The target is a ubiquitin-related protein from Mycena.

Target sequence: MSAASGEDVKPDVSKIHITVEFNGIQTTFLTKKNKPLFKVLNTFCEKIGVDRKTVKFNFEGVNIRGEETTAEELGIEDGDVIDGQIFQEGGCCLVI

Starting binder sequence: SYEEYLKNYGIYFIYEYDEEGEPDEYGIQFSKEGIKRLIKDNGSAEAAVEILYEYYKEQMKKYGVSEKDLKKIKKILLKILKKLQ

This is the structural model for those sequences.
Amino acid sequence: MSAASGEDVKPDVSKIHITVEFNGIQTTFLTKKNKPLFKVLNTFCEKIGVDRKTVKFNFEGVNIRGEETTAEELGIEDGDVIDGQIFQEGGCCLVI
Amino acid sequence: SYEEYLKNYGIYFIYEYDEEGEPDEYGIQFSKEGIKRLIKDNGSAEAAVEILYEYYKEQMKKYGVSEKDLKKIKKILLKILKKLQ
Repeated sequence: MSAASGEDVKPDVSKIHITVEFNGIQTTFLTKKNKPLFKVLNTFCEKIGVDRKTVKFNFEGVNIRGEETTAEELGIEDGDVIDGQIFQEGGCCLVI
Repeated sequence: SYEEYLKNYGIYFIYEYDEEGEPDEYGIQFSKEGIKRLIKDNGSAEAAVEILYEYYKEQMKKYGVSEKDLKKIKKILLKILKKLQ
């Protein structure tokens, strides 16, 4: 049974392309749709040199905050876009 | 090579490995300004997409990604570039 070259081992996970956009920069990732999105978002922020916690990411107006939230759970399809924005709304700690 | 050409436009391939050392994430990163310049220099979004697609293929071969996953990127990139031009 362990000599299975078969595809019967679950799950059979499809990969999709997800585009993350922030501050005029876009990255189109190929990733598994059942993988936590936070990993994709963390990679994006790391590569462009921004602190992950300063950026709020949304898909169709829904904030992506959970560490276990996946593209599959949000209904993100191949070629969809996640939008990032500066997370300062009502939280500016430097306001005098 | 496509990599050297696209560097001039600020366009990069990115990748990451999981804790087991297996390829985990792949992507192509670009700015609005870099893409607009690429489109202008190559005459159309369609011409620019052909270059980006060849770069994507070149990089994906290096990391052993199947051609099945490559088929969709051209259409996706064209959609993105038409929004940006």

All structures and effects here are computational, with each verdict resting on a model's score for the predicted interface rather than on an experiment.

## Mutant 1: I14T

I14, on the binder's first strand, packed against target T27, F29 and K47. Replacing it with threonine was expected to reduce affinity. T14 kept only the contact with K47, probably because a shorter, more polar side chain covered the F29 ring less well. The starting design remained the parent sequence.

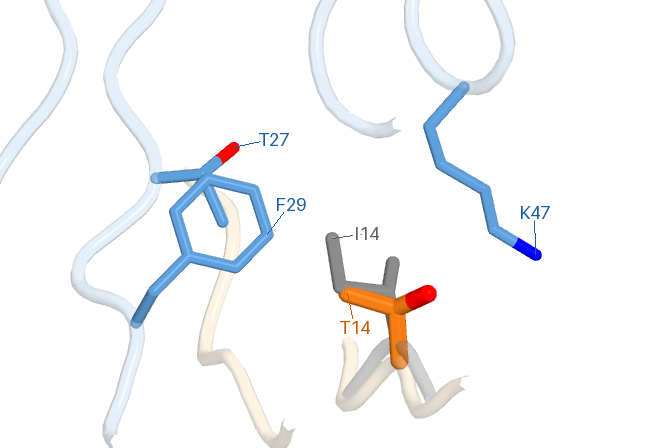
I14T near target T27, F29 and K47, with the old side chain in gray, the new one in orange and target residues in blue. The close-ups each come from a single predicted structure, whose polar contacts are dashed; some don't hold up in repeat predictions, and the text doesn't count them.

## Mutant 2: Y26V/I28L

Y26 and I28, on the binder's second strand, made backbone hydrogen bonds to target L30 and T28, respectively. The pair of changes was predicted to be neutral and was not kept. Both bonds survived, as main-chain pairing often does when side chains change. V26 gained a contact with target L30, while binder D69 lost one.

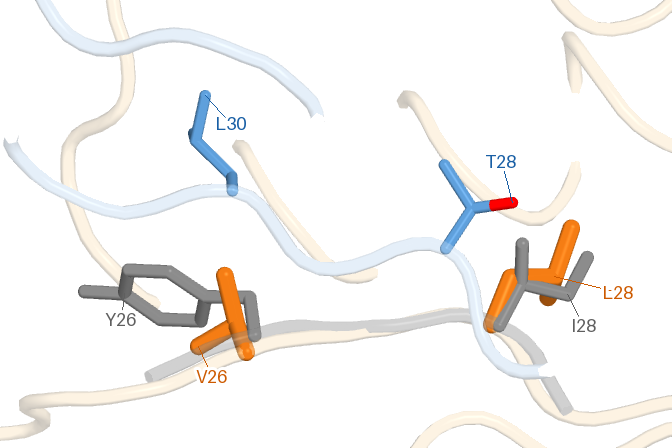
Y26V/I28L beside target T28 and L30.

## Mutant 3: G27Q/K72Y

Binder G27, in the second strand, only grazed target T27, T28 and F29, while K72, in the fourth helix, formed a salt bridge with target D78. The predicted effect was strongly negative. Q27 now lay against target T27 and F29, and binder I14 lost both contacts, suggesting that glutamine had taken its space. Y72 scarcely reached D78 and had no charge to pair with it. Either change could have been responsible.

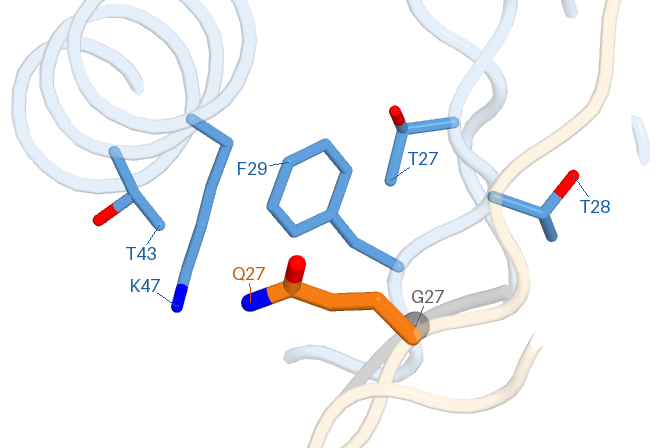
G27Q with target T27, T28, F29, T43 and K47.

## Mutant 4: E16R/Y56A

E16, on the binder's first strand, sat near the like charge of target E46, and Y56, in the third helix, hydrogen-bonded to target H17. The mutant was far inferior by the score, and the model could not place it reliably. Arginine might seem a natural partner for E46, but any benefit could have been masked by removing the tyrosine ring and hydroxyl.

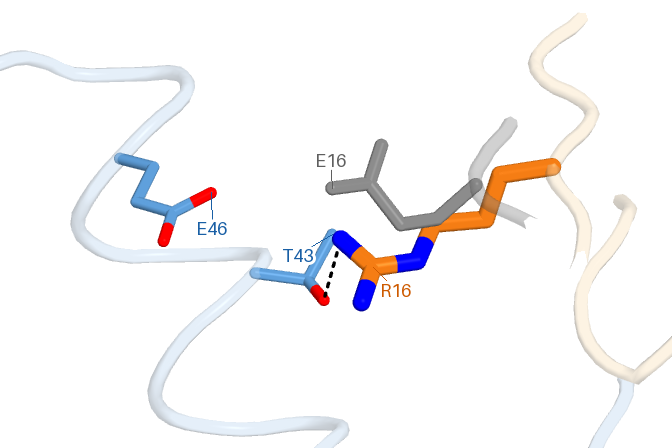
E16R near target T43 and E46.

## Mutant 5: D24E/E25D

D24 and E25, on the binder's second strand, both formed salt bridges with target K35, and E25 also packed on K35 and V40. Swapping them was computed to be highly unfavorable. Both salt bridges persisted, E24 rested against K35, and D25 hydrogen-bonded to target T31, but position 25 lost its packing. Charge alone was apparently insufficient, and the shorter reach of D25 may have mattered.

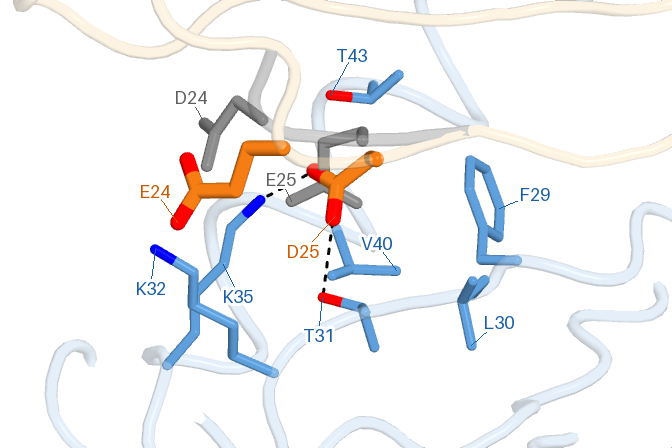
D24E/E25D among target F29, T31, K35 and V40.

## Mutant 6: K32Y/I73E

Binder K32, in the second helix, made a backbone hydrogen bond to target G24, and I73, in the fourth helix, lay against target H17. Together the changes were predicted to be severely deleterious, leaving no dependable binding arrangement. Putting a charge in place of the hydrophobic I73 was one plausible cause, though K32Y could not be excluded.

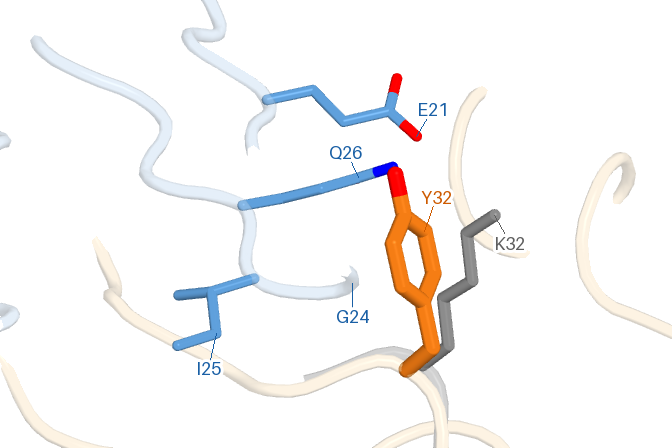
K32Y, overlaid on the parent's pose, near target E21, G24, I25 and Q26.

## Mutant 7: G27L

Binder G27 lightly brushed the target strand from T27 to F29. Leucine here was expected to reduce affinity sharply, and no convincing complex emerged. This single change suggested that glycine's sparse contacts did not signal a cavity to fill: its lack of a side chain probably let the two strands approach closely.

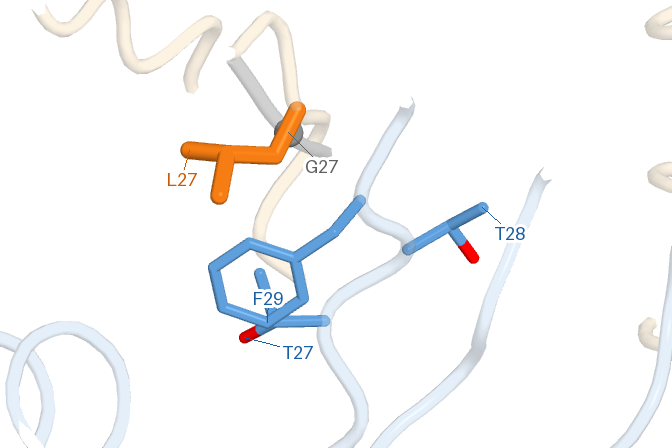
G27L opposite target T27, T28 and F29.

## Mutant 8: D24Y/K72Y

Binder D24 and K72 formed salt bridges with target K35 and D78, respectively. With tyrosine at both positions, the predicted effect was very negative and the binder's placement was uncertain. Losing two complementary charges was a likely reason, although their separate contributions were unknown.

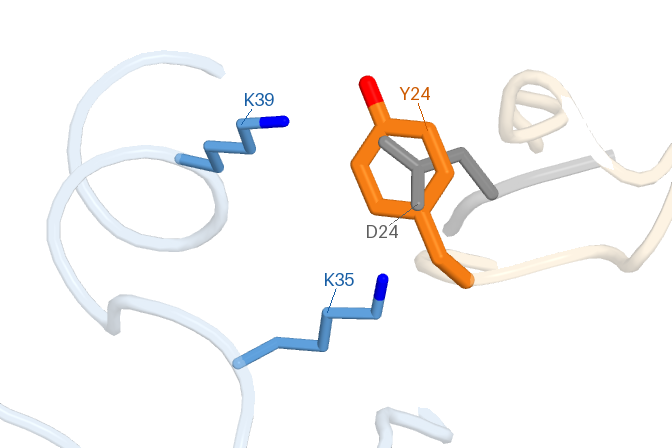
D24Y near target K35 and K39.

## Mutant 9: E16Q/I73M

Binder E16 lay close to target E46, and I73 contacted target H17. This mutant was inferior by the score. Q16 removed the like-charge pairing and both packed on and hydrogen-bonded to target T43. M73 kept H17 and reached target T28, while binder M60 lost its contact with target L30. These mostly attractive new contacts did not readily explain the decline.

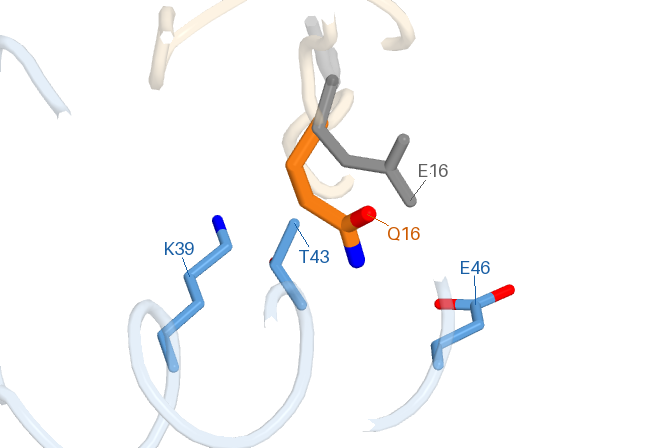
E16Q with target K39, T43 and E46.

## Mutant 10: S31Q

S31, at the end of the binder's second strand, made only glancing contact with target G24 and I25. Glutamine was computed to be very unfavorable, and the model found no trustworthy pose. A long side chain may not have fitted here, between the backbone hydrogen bonds made by binder residues 30 and 32.

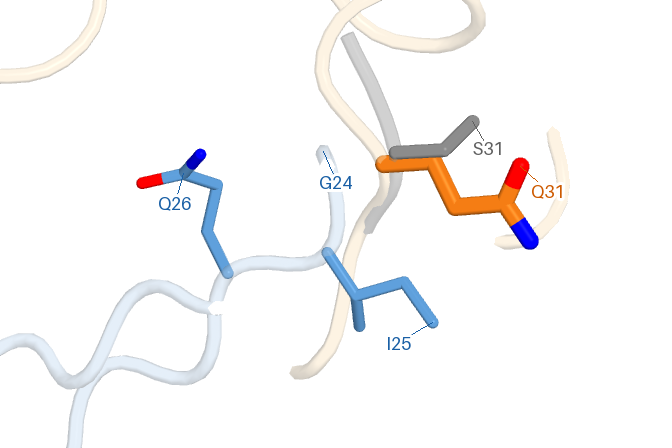
S31Q beside target G24, I25 and Q26.

## Mutant 11: G27Y

Binder G27 faced target T27, T28 and F29 with minimal contact. Tyrosine was predicted to be strongly deleterious. As with leucine, the complex could not be modelled with confidence, consistent with too little room for a bulky group between the partners.

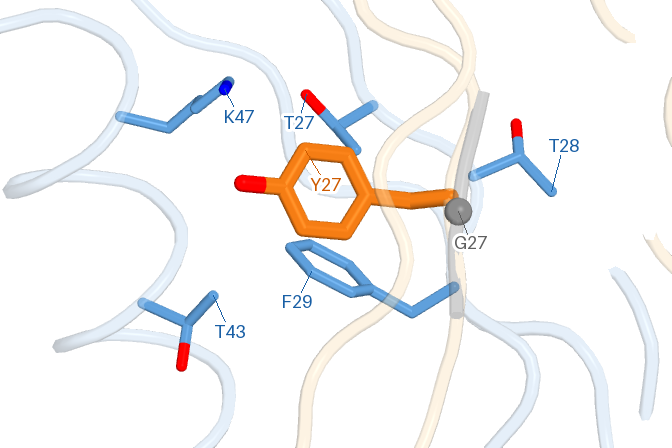
G27Y, overlaid on the parent's pose, with target T27, T28, F29, T43 and K47.

## Mutant 12: F30Y

F30, on the binder's second strand, packed against target Q26 and shared a backbone hydrogen bond with it. The change to tyrosine was expected to enhance affinity. Y30 preserved both interactions and added a hydrogen bond to target T28, although binder I80 lost contact with target T19. The gain probably came from adding a polar partner for the threonine while retaining the ring. This mutant became the parent sequence.

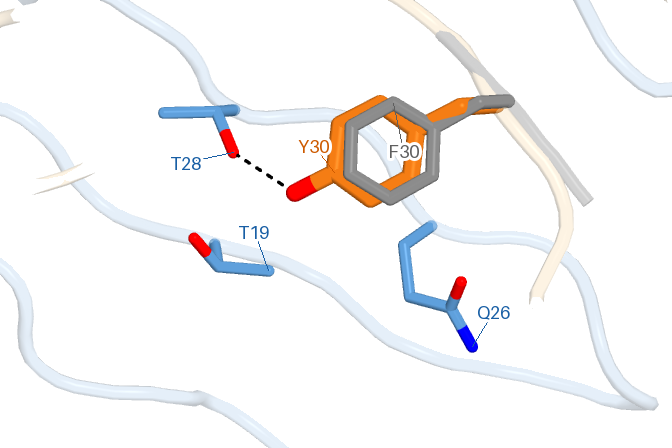
F30Y with target T19, Q26 and T28.

## Mutant 13: I28P

Binder I28 paired through its backbone with target T28. The predicted effect of proline was negative. P28 retained a backbone hydrogen bond and packed on T28, and binder Y26 gained contacts with target K15 and L30, so lost contacts were not the explanation. Proline lacks an amide hydrogen and restricts the backbone, which may have strained the strand.

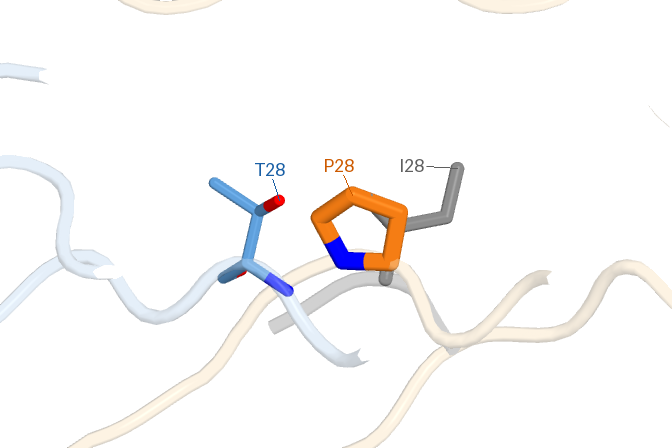
I28P opposite target T28.

## Mutant 14: G27I/I76L

Binder G27 skimmed target T27 to F29, and I76, in the fourth helix, rested on target H17 and G79. The combination was expected to reduce affinity greatly and gave no reliable pose. Given the earlier substitutions at 27, crowding by isoleucine was the likelier cause, but I76L was never tested alone.

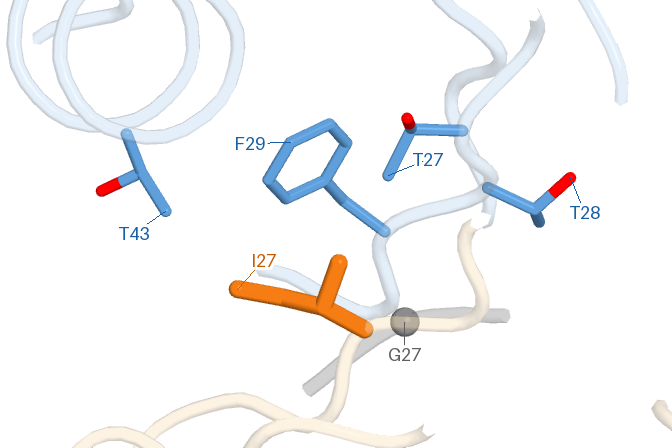
G27I near target T27, T28, F29 and T43.

## Mutant 15: I14D/Y56L

Binder I14 covered target T27, F29 and K47, while Y56 hydrogen-bonded to target H17. By the score the mutant was greatly inferior, and its position on the target was unresolved. Aspartate would have put a charge against the F29 ring, where even threonine had fared poorly, and leucine could not supply the bond to H17. Both may have contributed.

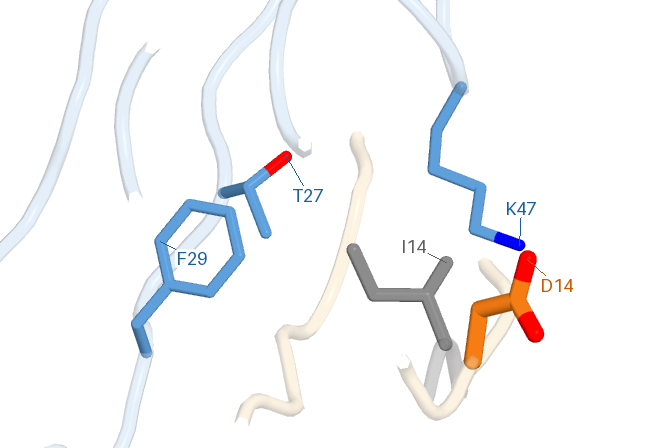
I14D, overlaid on the parent's pose, near target T27, F29 and K47.

## Mutant 16: E25M/Y30F

In the parent sequence, E25 formed a salt bridge with target K35 and touched V40, while Y30 hydrogen-bonded to target T28. These changes were computed to be unfavorable. M25 gave up the salt bridge and packed on target F29, T31, K39 and V40, and F30 lost the bond to T28. Because Y30F undid an earlier gain, the result said little about methionine itself.

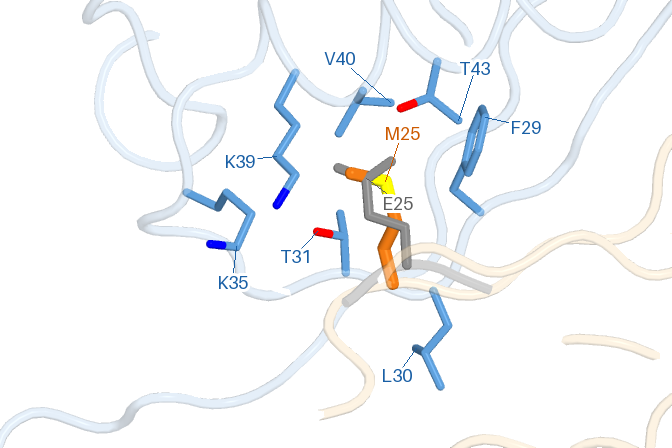
E25M among target F29, T31, K35, K39 and V40.

## Mutant 17: E25I/Y26V

Binder E25 paired with the charge of target K35 and contacted V40, and Y26 was bonded through its backbone to target L30. The two changes were predicted to be beneficial. In place of the salt bridge, binder I25 packed against target F29, K35, K39 and T43. V26 kept the backbone bond, and binder I80 regained target T19.

Isoleucine probably suited the nonpolar surface formed by the F29 ring and the lysines' hydrocarbon stems. Y26V had appeared in a neutral pair earlier, which pointed toward E25I, but neither change was isolated. Both joined F30Y in the new parent sequence.

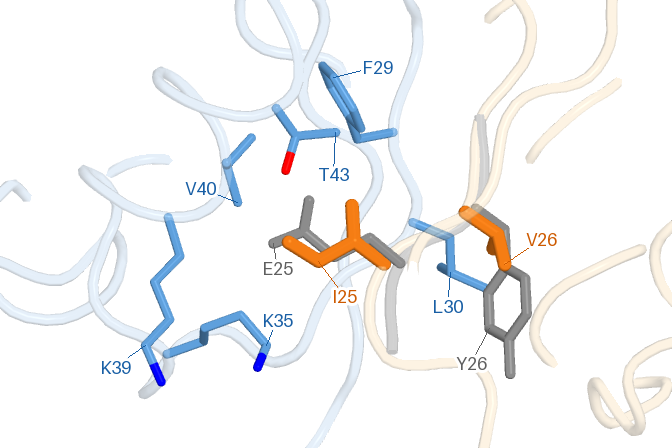
E25I/Y26V with target F29, L30, K35, K39, V40 and T43.

## Mutant 18: Y30K

Binder Y30 packed on target Q26, paired with its backbone and hydrogen-bonded to target T28. Lysine was expected to reduce affinity. K30 made all the same kinds of contact, so these alone did not account for the difference. A rigid ring may have covered the surface better than a flexible, charged chain.

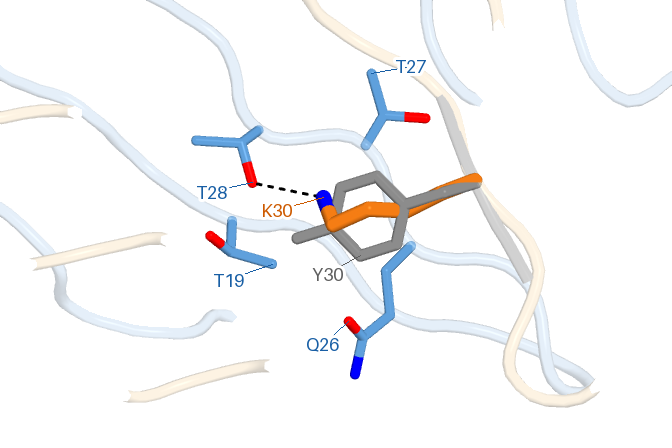
Y30K with target T19, Q26, T27 and T28.

## Mutant 19: S31T

Binder S31 lay at the fringe of target G24, I25 and Q26. Threonine was predicted to be neutral, and the parent sequence was retained. The new side chain touched the same residues just as lightly, suggesting room for an extra methyl group, though apparently not for glutamine.

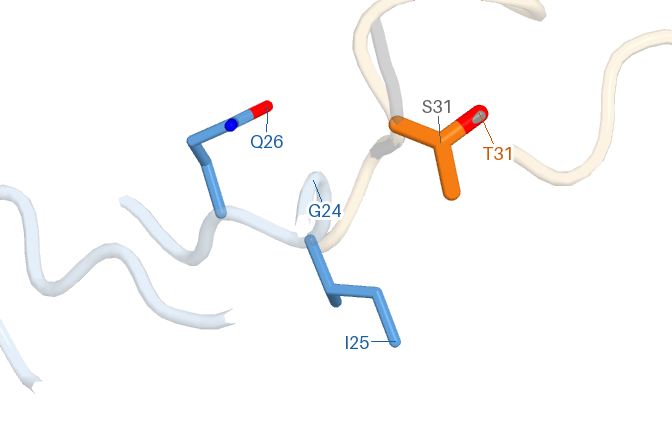
S31T beside target G24, I25 and Q26.

## The resulting design and the target's preferences

The best design carried E25I/Y26V/F30Y. It was far superior to the starting design by the score, and its interface was predicted with confidence.

Final binder sequence: SYEEYLKNYGIYFIYEYDEEGEPDIVGIQYSKEGIKRLIKDNGSAEAAVEILYEYYKEQMKKYGVSEKDLKKIKKILLKILKKLQ

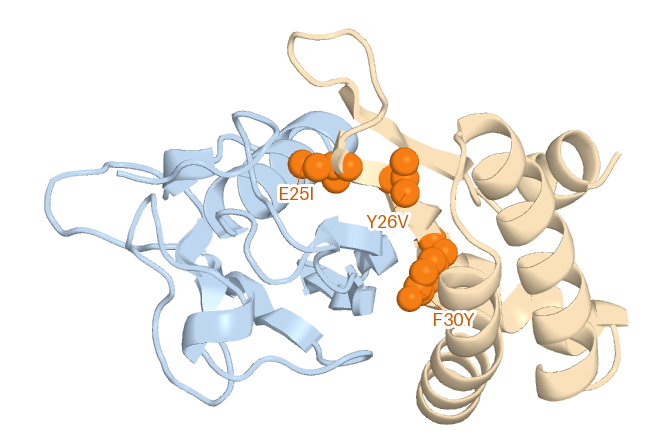
The whole final complex, with the target in pale blue, the binder in pale orange and side chains that differ from the start as orange spheres.

The predictions favored a binder strand paired with the target's, with backbone hydrogen bonds from binder positions 26, 28, 30 and 32 to target L30, T28, Q26 and G24. Along this strand they favored glycine at 27, a small residue such as serine or threonine at 31, and no proline at 28. Tyrosine was preferred at 30, apparently for combining a ring against target Q26 with a hydroxyl for T28.

Around target F29, the predictions favored hydrophobic side chains: isoleucine at binder 14 and, in combination with V26, at 25. Short polar or acidic replacements at 14 were disfavored.

The best design also retained the salt bridges from binder D24 and K72 to target K35 and D78, along with binder Y56, I73 and I76 around target H17. Every mutant altering these was computed to be unfavorable, but each carried two changes, so keeping them is a more tentative recommendation. The clearest things to avoid were bulk at binder position 27 and a long side chain at 31, where single changes were enough to lose a confidently predicted complex.